# A minibinder against a YopX family protein

The surface in question belongs to a YopX family protein from Carnobacterium maltaromaticum. It combined an exposed strand edge, a patch of aromatic side chains among several glutamates, and neighboring loops. A 72-residue minibinder covered it with its strands, its loops and part of a helix. Every structure and every verdict on binding here was computed, and none was measured.

The target sequence: MREIEFRAFVKETRKMKKVVSVDFILKKIEIWLGIQMKILEFDEVELMQFTGIKGYTREGSEEQGVYQGDSITIFQESLPAGYYLEEYITGIVDLDETGTAFIIKNAKIESLNENIPRNDGDMEISLNVPSDEDLKEVFLHHFDLTPDDVTINGNIHDNPELLEEAK

The starting binder: MKVEVKIDLLGARKGGKYRVRIWIIGEEGVLALVRERNVPPDTPIETLVERAVNWARRVLKEDLEVEEVKVI

A model of the two together, with the target as the first chain:
């Protein structure tokens, strides 16, 4: 069962904070400030749900949870019909239009398909450039992900520049 | 021949070890993409660049001079 977890972007301070509790009757959110708790109203924050997916930041050595608003890259590789295919799928995590499923929104897909990559042990070299594709939605549940498949690039609040898809 | 090198760690740590992409870029575009699997997380960037560029020199049969390295 997926853990029910949230993080909160506090609108007034523009800081990301850990959510300690949510009171749905009183419409209050308790956040941790580092030395004390603070209670906020629902309209004072942007809540972001944990997806149940974990990955690693580019420089981190520990698994981190993937939340709404995160920019992630999913790596997939396969050997369909004896051809090597690898895909990097990058975009912003959000809920779909129905609010029932987590997606990568406006996903950029980089694909490399080649017959036999030239290799030297653990190194492979390709003289072909990967092709690019854009999709409006890529559903996270279509993949059987482990944390090793997922890179967390940042999030839309701390890293608004990550909305640009430069490579 | 002068090249720029871009290093990118996208694509996760397969089996607990890094997979890296190393782009070798000439003035008119990408010359090669080197990918290395099973990279220990403490591997210096300089080591990754040296290995990738040396292999690209052999495959392309060109003398490559690295002018700039970017980590993305």
């Amino acid at each position: 069962m997926r853990e029910i977890e949230f993080r909160a972007f506090v609108k007034e301070t523009r800081k990301m904070k850990k959510v300690v509790s949510v009171d749905f009757i009183l419409k209050k959110i308790e956040i941790w400030l580092g030395i004390q708790m603070k209670i906020l109203e629902f309209d004072e924050v942007e809540l972001m749900q944990f997806t149940g997916i974990k990955g690693y930041t580019r420089e981190g050595s520990e698994e981190q949870g993937v939340y709404q608003g995160d920019s992630i890259t999913i790596f997939q590789e396969s050997l369909p019909a004896g051809y090597y295919l690898e895909e990097y799928i990058t975009g912003i995590v959000d809920l779909d239009e129905t609010g029932t499923a987590f997606i990568i929104k406006n996903a950029k897909i980089e694909s490399l398909n080649e017959n036999i990559p030239r290799n030297d042990g653990d190194m492979e070299i390709s003289l072909n450039v990967p092709s690019d594709e854009d999709l409006k939605e890529v559903f996270l549940h279509h993949f059987d992900l482990t944390p090793d498949d997922v890179t967390i690039n940042g999030n839309i609040h701390d890293n608004p520049e990550l909305l640009e898809e430069a490579k | 021949m002068k090249v720029e090198v871009k290093i990118d760690l996208l694509g996760a740590r397969k089996g607990g070890k890094y997979r890296v992409r190393i782009w070798i870029i000439g003035e008119e575009g990408v010359l090669a993409l080197v990918r290395e699997r099973n990279v220990p997380p403490d591997t210096p960037i300089e080591t990754l660049v040296e290995r990738a560029v040396n292999w690209a020199r052999r495959v392309l049969k060109e003398d490559l001079e690295v002018e700039e390295v970017k980590v993305i």

At the start, the binder's third strand paired with the target's backbone at D122, E124 and S126. Its second strand faced the target's F75, Y88 and E110, and its loop around position 11 reached the target's Y56, D148 and T151. A script chose the substitutions, and each mutant was compared with the incumbent, the best design up to that point.

## The strands and the loop beside them

The first mutant combined G to Y at position 15 with R to L at position 21, and it was a far poorer predicted binder. The binder's G15, in a loop, had made no lasting contact. Its R21, on the second strand, had rested against the target's Y88 and formed a salt bridge with E110, which leucine cannot do. The mutant could not be placed reliably on the target, and the two substitutions could not be judged separately.

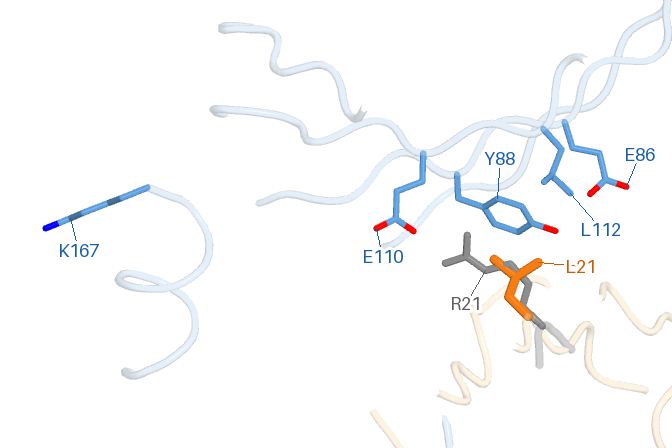
R to L at position 21, with the old side chain in gray, the new one in orange and target residues, including E86, Y88, E110 and L112, in blue. Each close-up shows one of several predicted models, with close polar atoms joined by dashes; the text follows the consensus of the predictions, so the two can differ.

Y to R at position 18, together with E to R at position 36, was predicted to diminish binding sharply. The binder's Y18 had only grazed the target's R58 and G60, while E36, on the third strand, lay against the target's M123. Added positive charge near the target's R58 may have been unwelcome, but with no dependable model of the complex, that remained a guess.

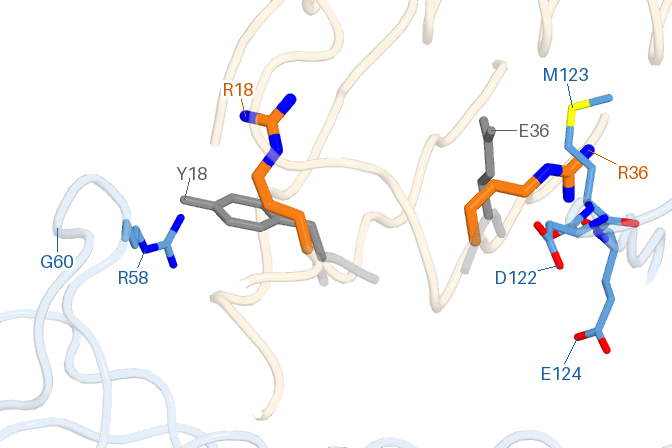
Y to R at position 18 and E to R at position 36, laid onto the earlier pose near the target's R58, G60 and M123.

Next came L to F at position 10 with G to P at position 11, a pair computed to be favorable. Leucine had touched the target's Y88, and the larger phenylalanine reached T73 and T151 as well. Glycine had offered a backbone hydrogen bond to the target's T151, whereas proline nestled against Y56, T57, R58 and T151. More buried surface and a stiffer loop were plausible reasons, though neither substitution could claim the credit alone. This mutant became the incumbent.

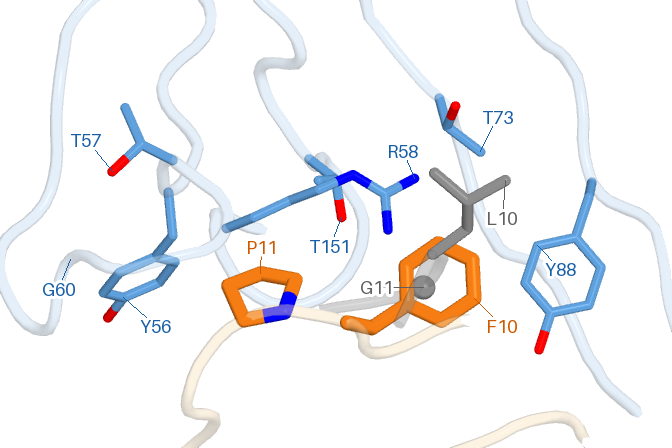
L to F at position 10 and G to P at position 11, with the old binder laid onto the new pose near the target's Y56, R58, T73, Y88 and T151.

R to K at position 37 was predicted to strengthen binding, and it too was carried forward. On the binder's third strand, arginine had formed salt bridges with the target's E77 and E124 and leaned on D122. Lysine kept only the backbone hydrogen bond to D122. The contacts did not explain the gain, but they suggested that those salt bridges were dispensable.

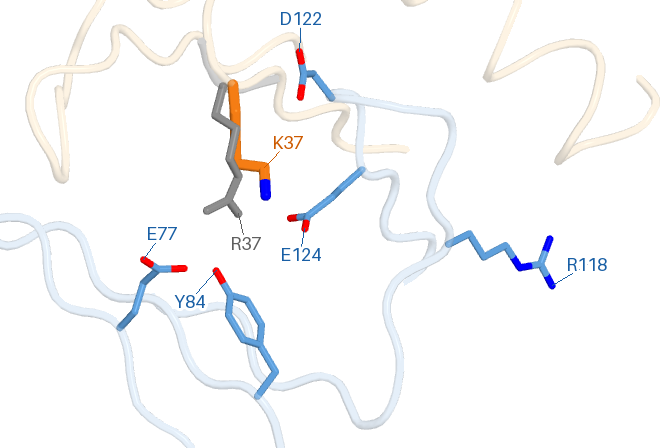
R to K at position 37, near the target's E77, Y84, D122 and E124.

With R to L at position 19, predicted binding was weaker. This second-strand arginine had lain against the target's F75 and, in the incumbent, paired with E77. Leucine preserved the F75 contact but lost the salt bridge, and the binder's R35 also lost touch with the target's L112. The site seemed to suit a side chain with both a hydrocarbon stem and a charged tip.

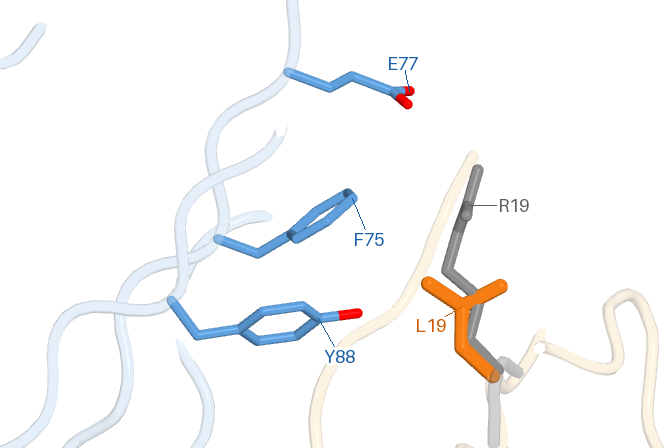
R to L at position 19, beside the target's F75, E77 and Y88.

## The loops and the second strand

L to K at position 9, paired with A to S at position 12, was computed to be unfavorable. Lysine kept the backbone hydrogen bond that leucine had made to the target's R58. Alanine had sat against the target's F75, but serine left it and merely brushed D148.

The binder's loop also shifted. By now the incumbent's model had F10 against the target's E59, with P11 touching Y88 and hydrogen bonding through its backbone to T151. The mutant lost those contacts, and F10 moved to the target's T73, Y88 and T151. The incumbent stayed.

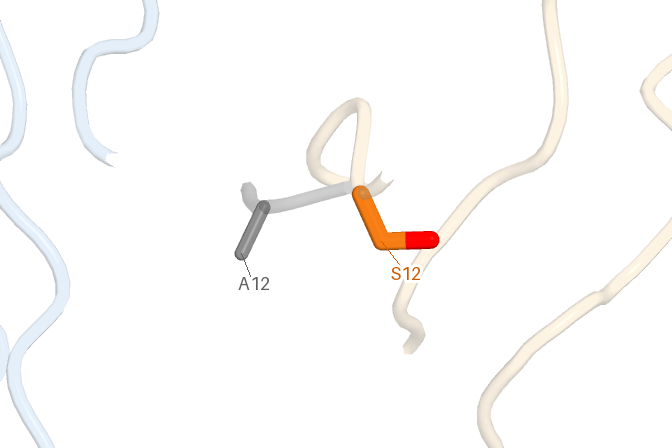
A to S at position 12, with the old binder laid onto the new pose and no target residue close enough to be drawn.

A mutant carrying W to F at position 23 and V to P at position 30 was a better predicted binder. On the second strand, phenylalanine kept tryptophan's contact with the target's P130, so a smaller ring sufficed. In the following loop, valine had scarcely reached the target's V129, and proline settled against it. That closer nonpolar fit may have helped, although the substitutions were not tested apart. Both entered the incumbent.

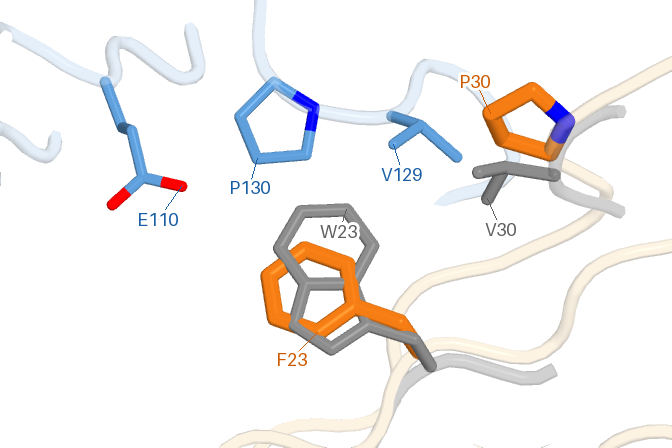
W to F at position 23 and V to P at position 30, near the target's V129 and P130.

A to S at position 12 then returned on its own and was predicted to weaken binding. Alanine's contact with the target's F75 disappeared, and serine found no lasting partner. Even an added hydroxyl was apparently costly where a methyl group met an aromatic ring, and this could have accounted for the earlier result with the pair.

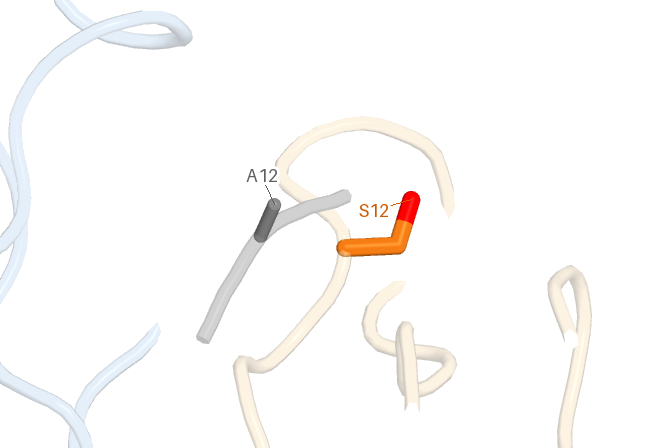
A to S at position 12 alone, with the old binder laid onto the new pose and no target residue near enough to show.

A to N at position 12 made predicted binding much weaker. Asparagine also left the target's F75 and only skimmed D148. The damage spread: the binder's G15 lost its backbone hydrogen bond to the target's D148, Y18 lost its bond to the target's G60 backbone, and R35 came away from the target's L112. Serine and asparagine together implied a preference for a small, nonpolar residue here.

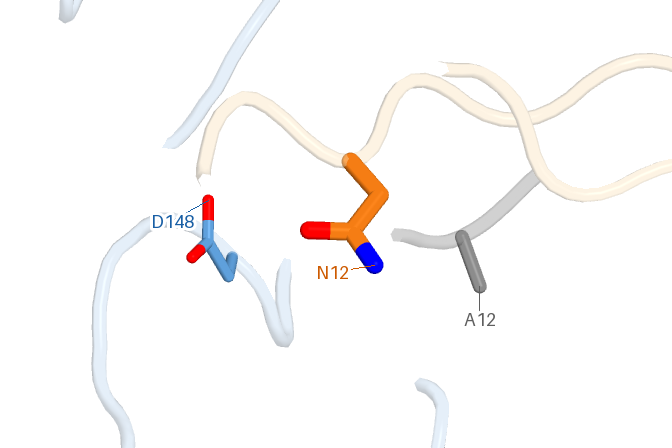
A to N at position 12, with the old binder laid onto the new pose beside the target's D148.

## The glutamates across the target's strands

R to L at position 21 with R to Q at position 35 was computed to be strongly unfavorable. Leucine still touched the target's Y88 but gave up the salt bridge to E110. The binder's R35, on the third strand, had formed salt bridges with the target's E86, E114 and E124 and a hydrogen bond with S126. Glutamine kept the backbone pairing and the L112 contact, and it hydrogen bonded to the target's E86, Y88 and E124. The binder's F10 and P11 shifted as they had in the mutant at positions 9 and 12. Neutral side chains seemed a poor exchange on so acidic a patch, though the cost could not be divided between them.

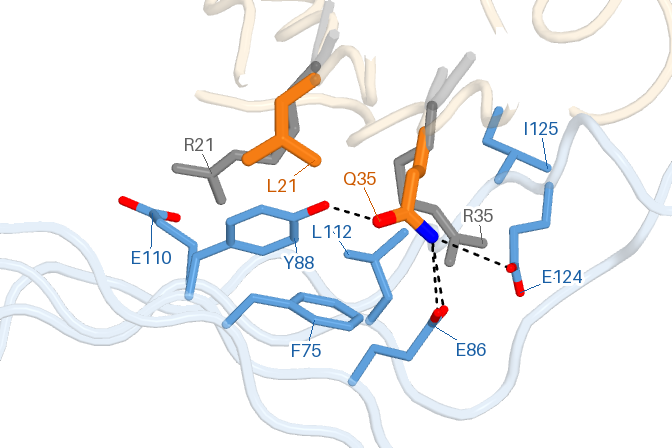
R to L at position 21 and R to Q at position 35, among the target's E86, Y88, E110, L112 and E124.

K to H at position 14 and Y to H at position 18 together gave a much poorer predicted binder. The binder's K14 had formed a salt bridge with the target's E77, while histidine, shorter and mostly neutral, hydrogen bonded to Y56 instead. At position 18, histidine lost tyrosine's bond to the target's G60 backbone and gained nothing stable. The same shift of F10 and P11 recurred, so the loop's placement may have depended on these polar links.

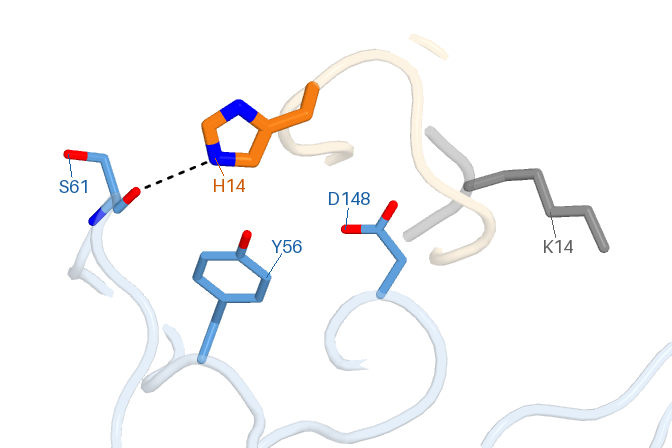
K to H at position 14, with the old binder laid onto the new pose near the target's Y56, S61 and D148.

## Around the target's R58 and the adjoining strands

P to R at position 11, combined with K to R at position 37, was predicted to diminish binding greatly. At position 11, proline's contacts with the target's Y88 and T151 gave way to an arginine lying along R58 and E59 and bonding to the R58 backbone. The binder's F10 moved, its A12 left the target's F75, and its R13 lost a bond to the target's T57 backbone. The restored R37 reached the target's E77 and Y84, but arginine had already fared worse than lysine there. Both substitutions may therefore have contributed.

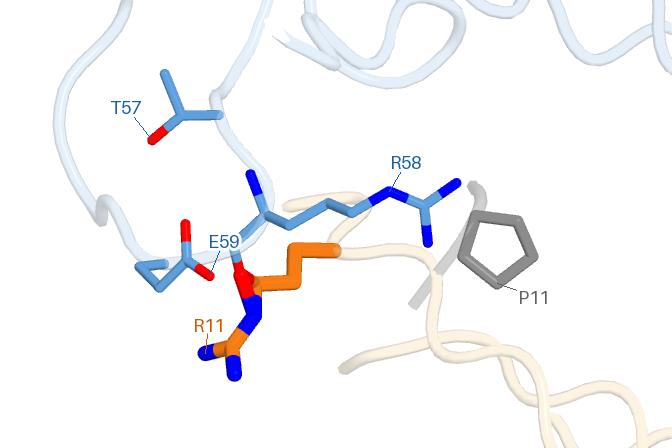
P to R at position 11, with the old binder laid onto the new pose beside the target's T57, R58 and E59.

Predicted binding was also far weaker with D to V at position 8 and P to V at position 11, and no trustworthy complex emerged. The binder's D8, on the first strand, had formed a salt bridge with the target's R58. Valine could supply neither that charge nor the backbone constraint of proline, which had sat by the target's Y88 and T151. Either loss might have been responsible.

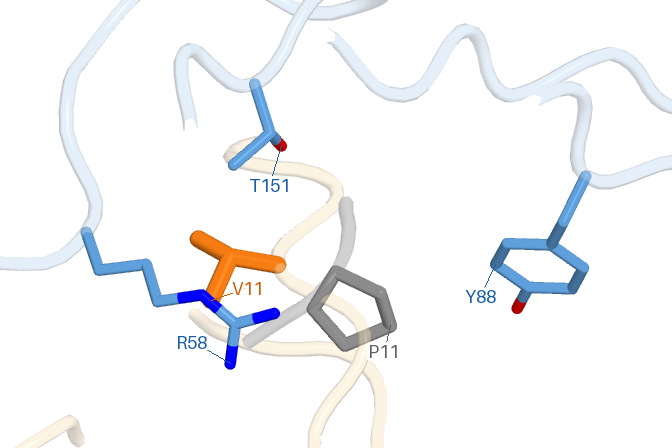
P to V at position 11, near the target's R58, Y88 and T151.

L to M at position 31 with A to N at position 52 was computed to be highly unfavorable. The binder's L31, on the third strand, had only just reached the target's L127, and A52, in the helix, had only just reached the target's M123. The mutant's position on the target was uncertain, and such faint contacts did not explain the result. A disturbance within the binder's own fold was one possibility.

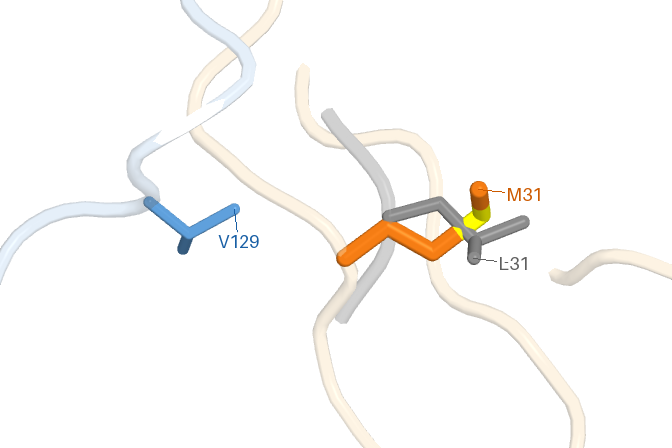
L to M at position 31, laid onto the earlier pose near the target's V129.

D to Q at position 8 and L to G at position 9 were jointly predicted to weaken binding severely. Both first-strand residues had held the target's R58, aspartate by a salt bridge and leucine by a backbone hydrogen bond. Glutamine removed the charge, and glycine may have loosened the strand, but no reliable arrangement was found to show which mattered.

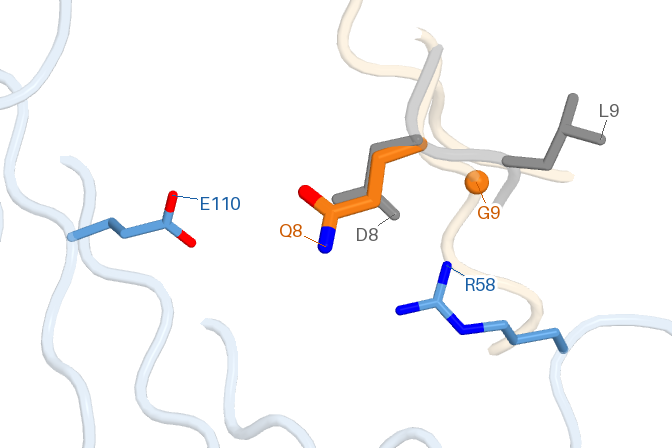
D to Q at position 8 and L to G at position 9, laid onto the earlier pose near the target's R58 and E110.

R to V at position 21, made alone, produced a far poorer predicted binder that could not be docked with confidence. Valine lacks both the reach that laid arginine along the target's Y88 and the charge that paired it with E110. This isolated position 21 and agreed with both earlier mutants that had put leucine there.

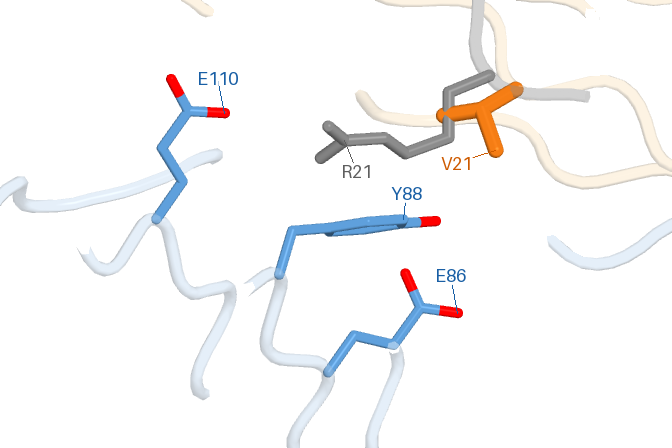
R to V at position 21, facing the target's E86, Y88 and E110.

F to S at position 10 was predicted to diminish binding steeply, again without a credible bound structure. In the incumbent, the phenylalanine ring had rested on the target's R58 and E59. Serine was presumably too small and polar to cover that surface, which the larger, nonpolar leucine and phenylalanine could each do for some part of the target.

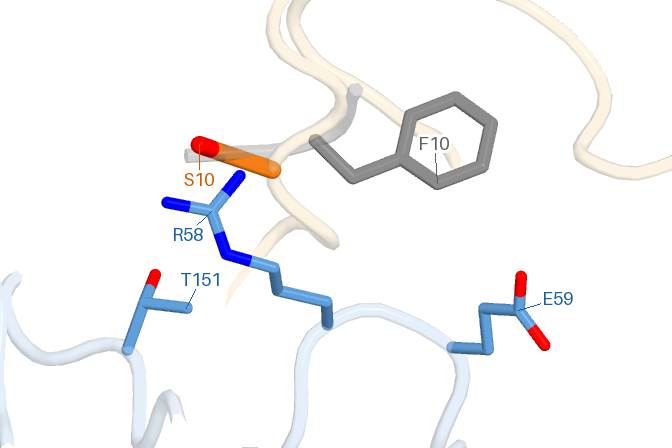
F to S at position 10, laid onto the earlier pose near the target's R58, E59 and T151.

## The whole interface

The best design carried L to F at position 10, G to P at position 11, W to F at position 23, V to P at position 30 and R to K at position 37. It was a far better predicted binder than the starting design, and its interface was modelled with confidence.

Its sequence: MKVEVKIDLFPARKGGKYRVRIFIIGEEGPLALVREKNVPPDTPIETLVERAVNWARRVLKEDLEVEEVKVI

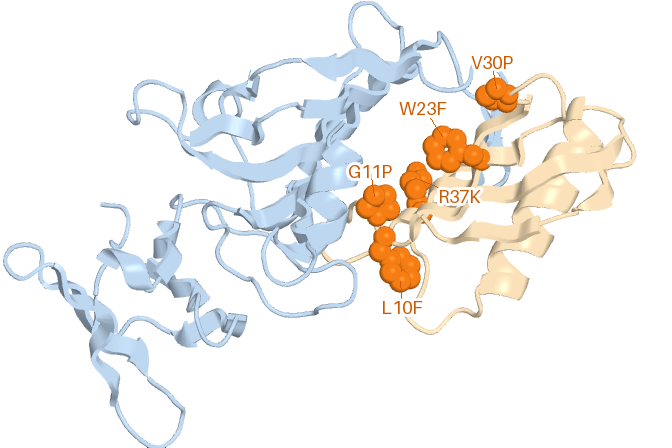
The whole final complex, with the target in pale blue, the binder in pale orange and the side chains that differ from the start as orange spheres.

The predictions favored a binder whose third strand paired with the target's edge at D122, E124 and S126. Beside it, the binder's W55, V59 and L60 covered the target's nonpolar M123, I125 and L127, although those helix positions were never varied.

On the acidic face, they favored long, positive side chains: the binder's R21 across the target's Y88 and E110, and its R19 by the target's F75 and E77. The binder's R35 and K14 also met glutamates, and its D8 met the target's R58, but these were changed only in pairs. At position 37, lysine was preferred despite making fewer contacts.

In the loop, the predictions favored a large nonpolar residue at position 10 alongside proline at 11, and alanine at 12 against the target's F75. Phenylalanine at 23 with proline at 30 suited the target's P130 and V129. The changes to avoid were polar side chains at positions 10 and 12 and aliphatic replacements for the arginines at 19 and 21.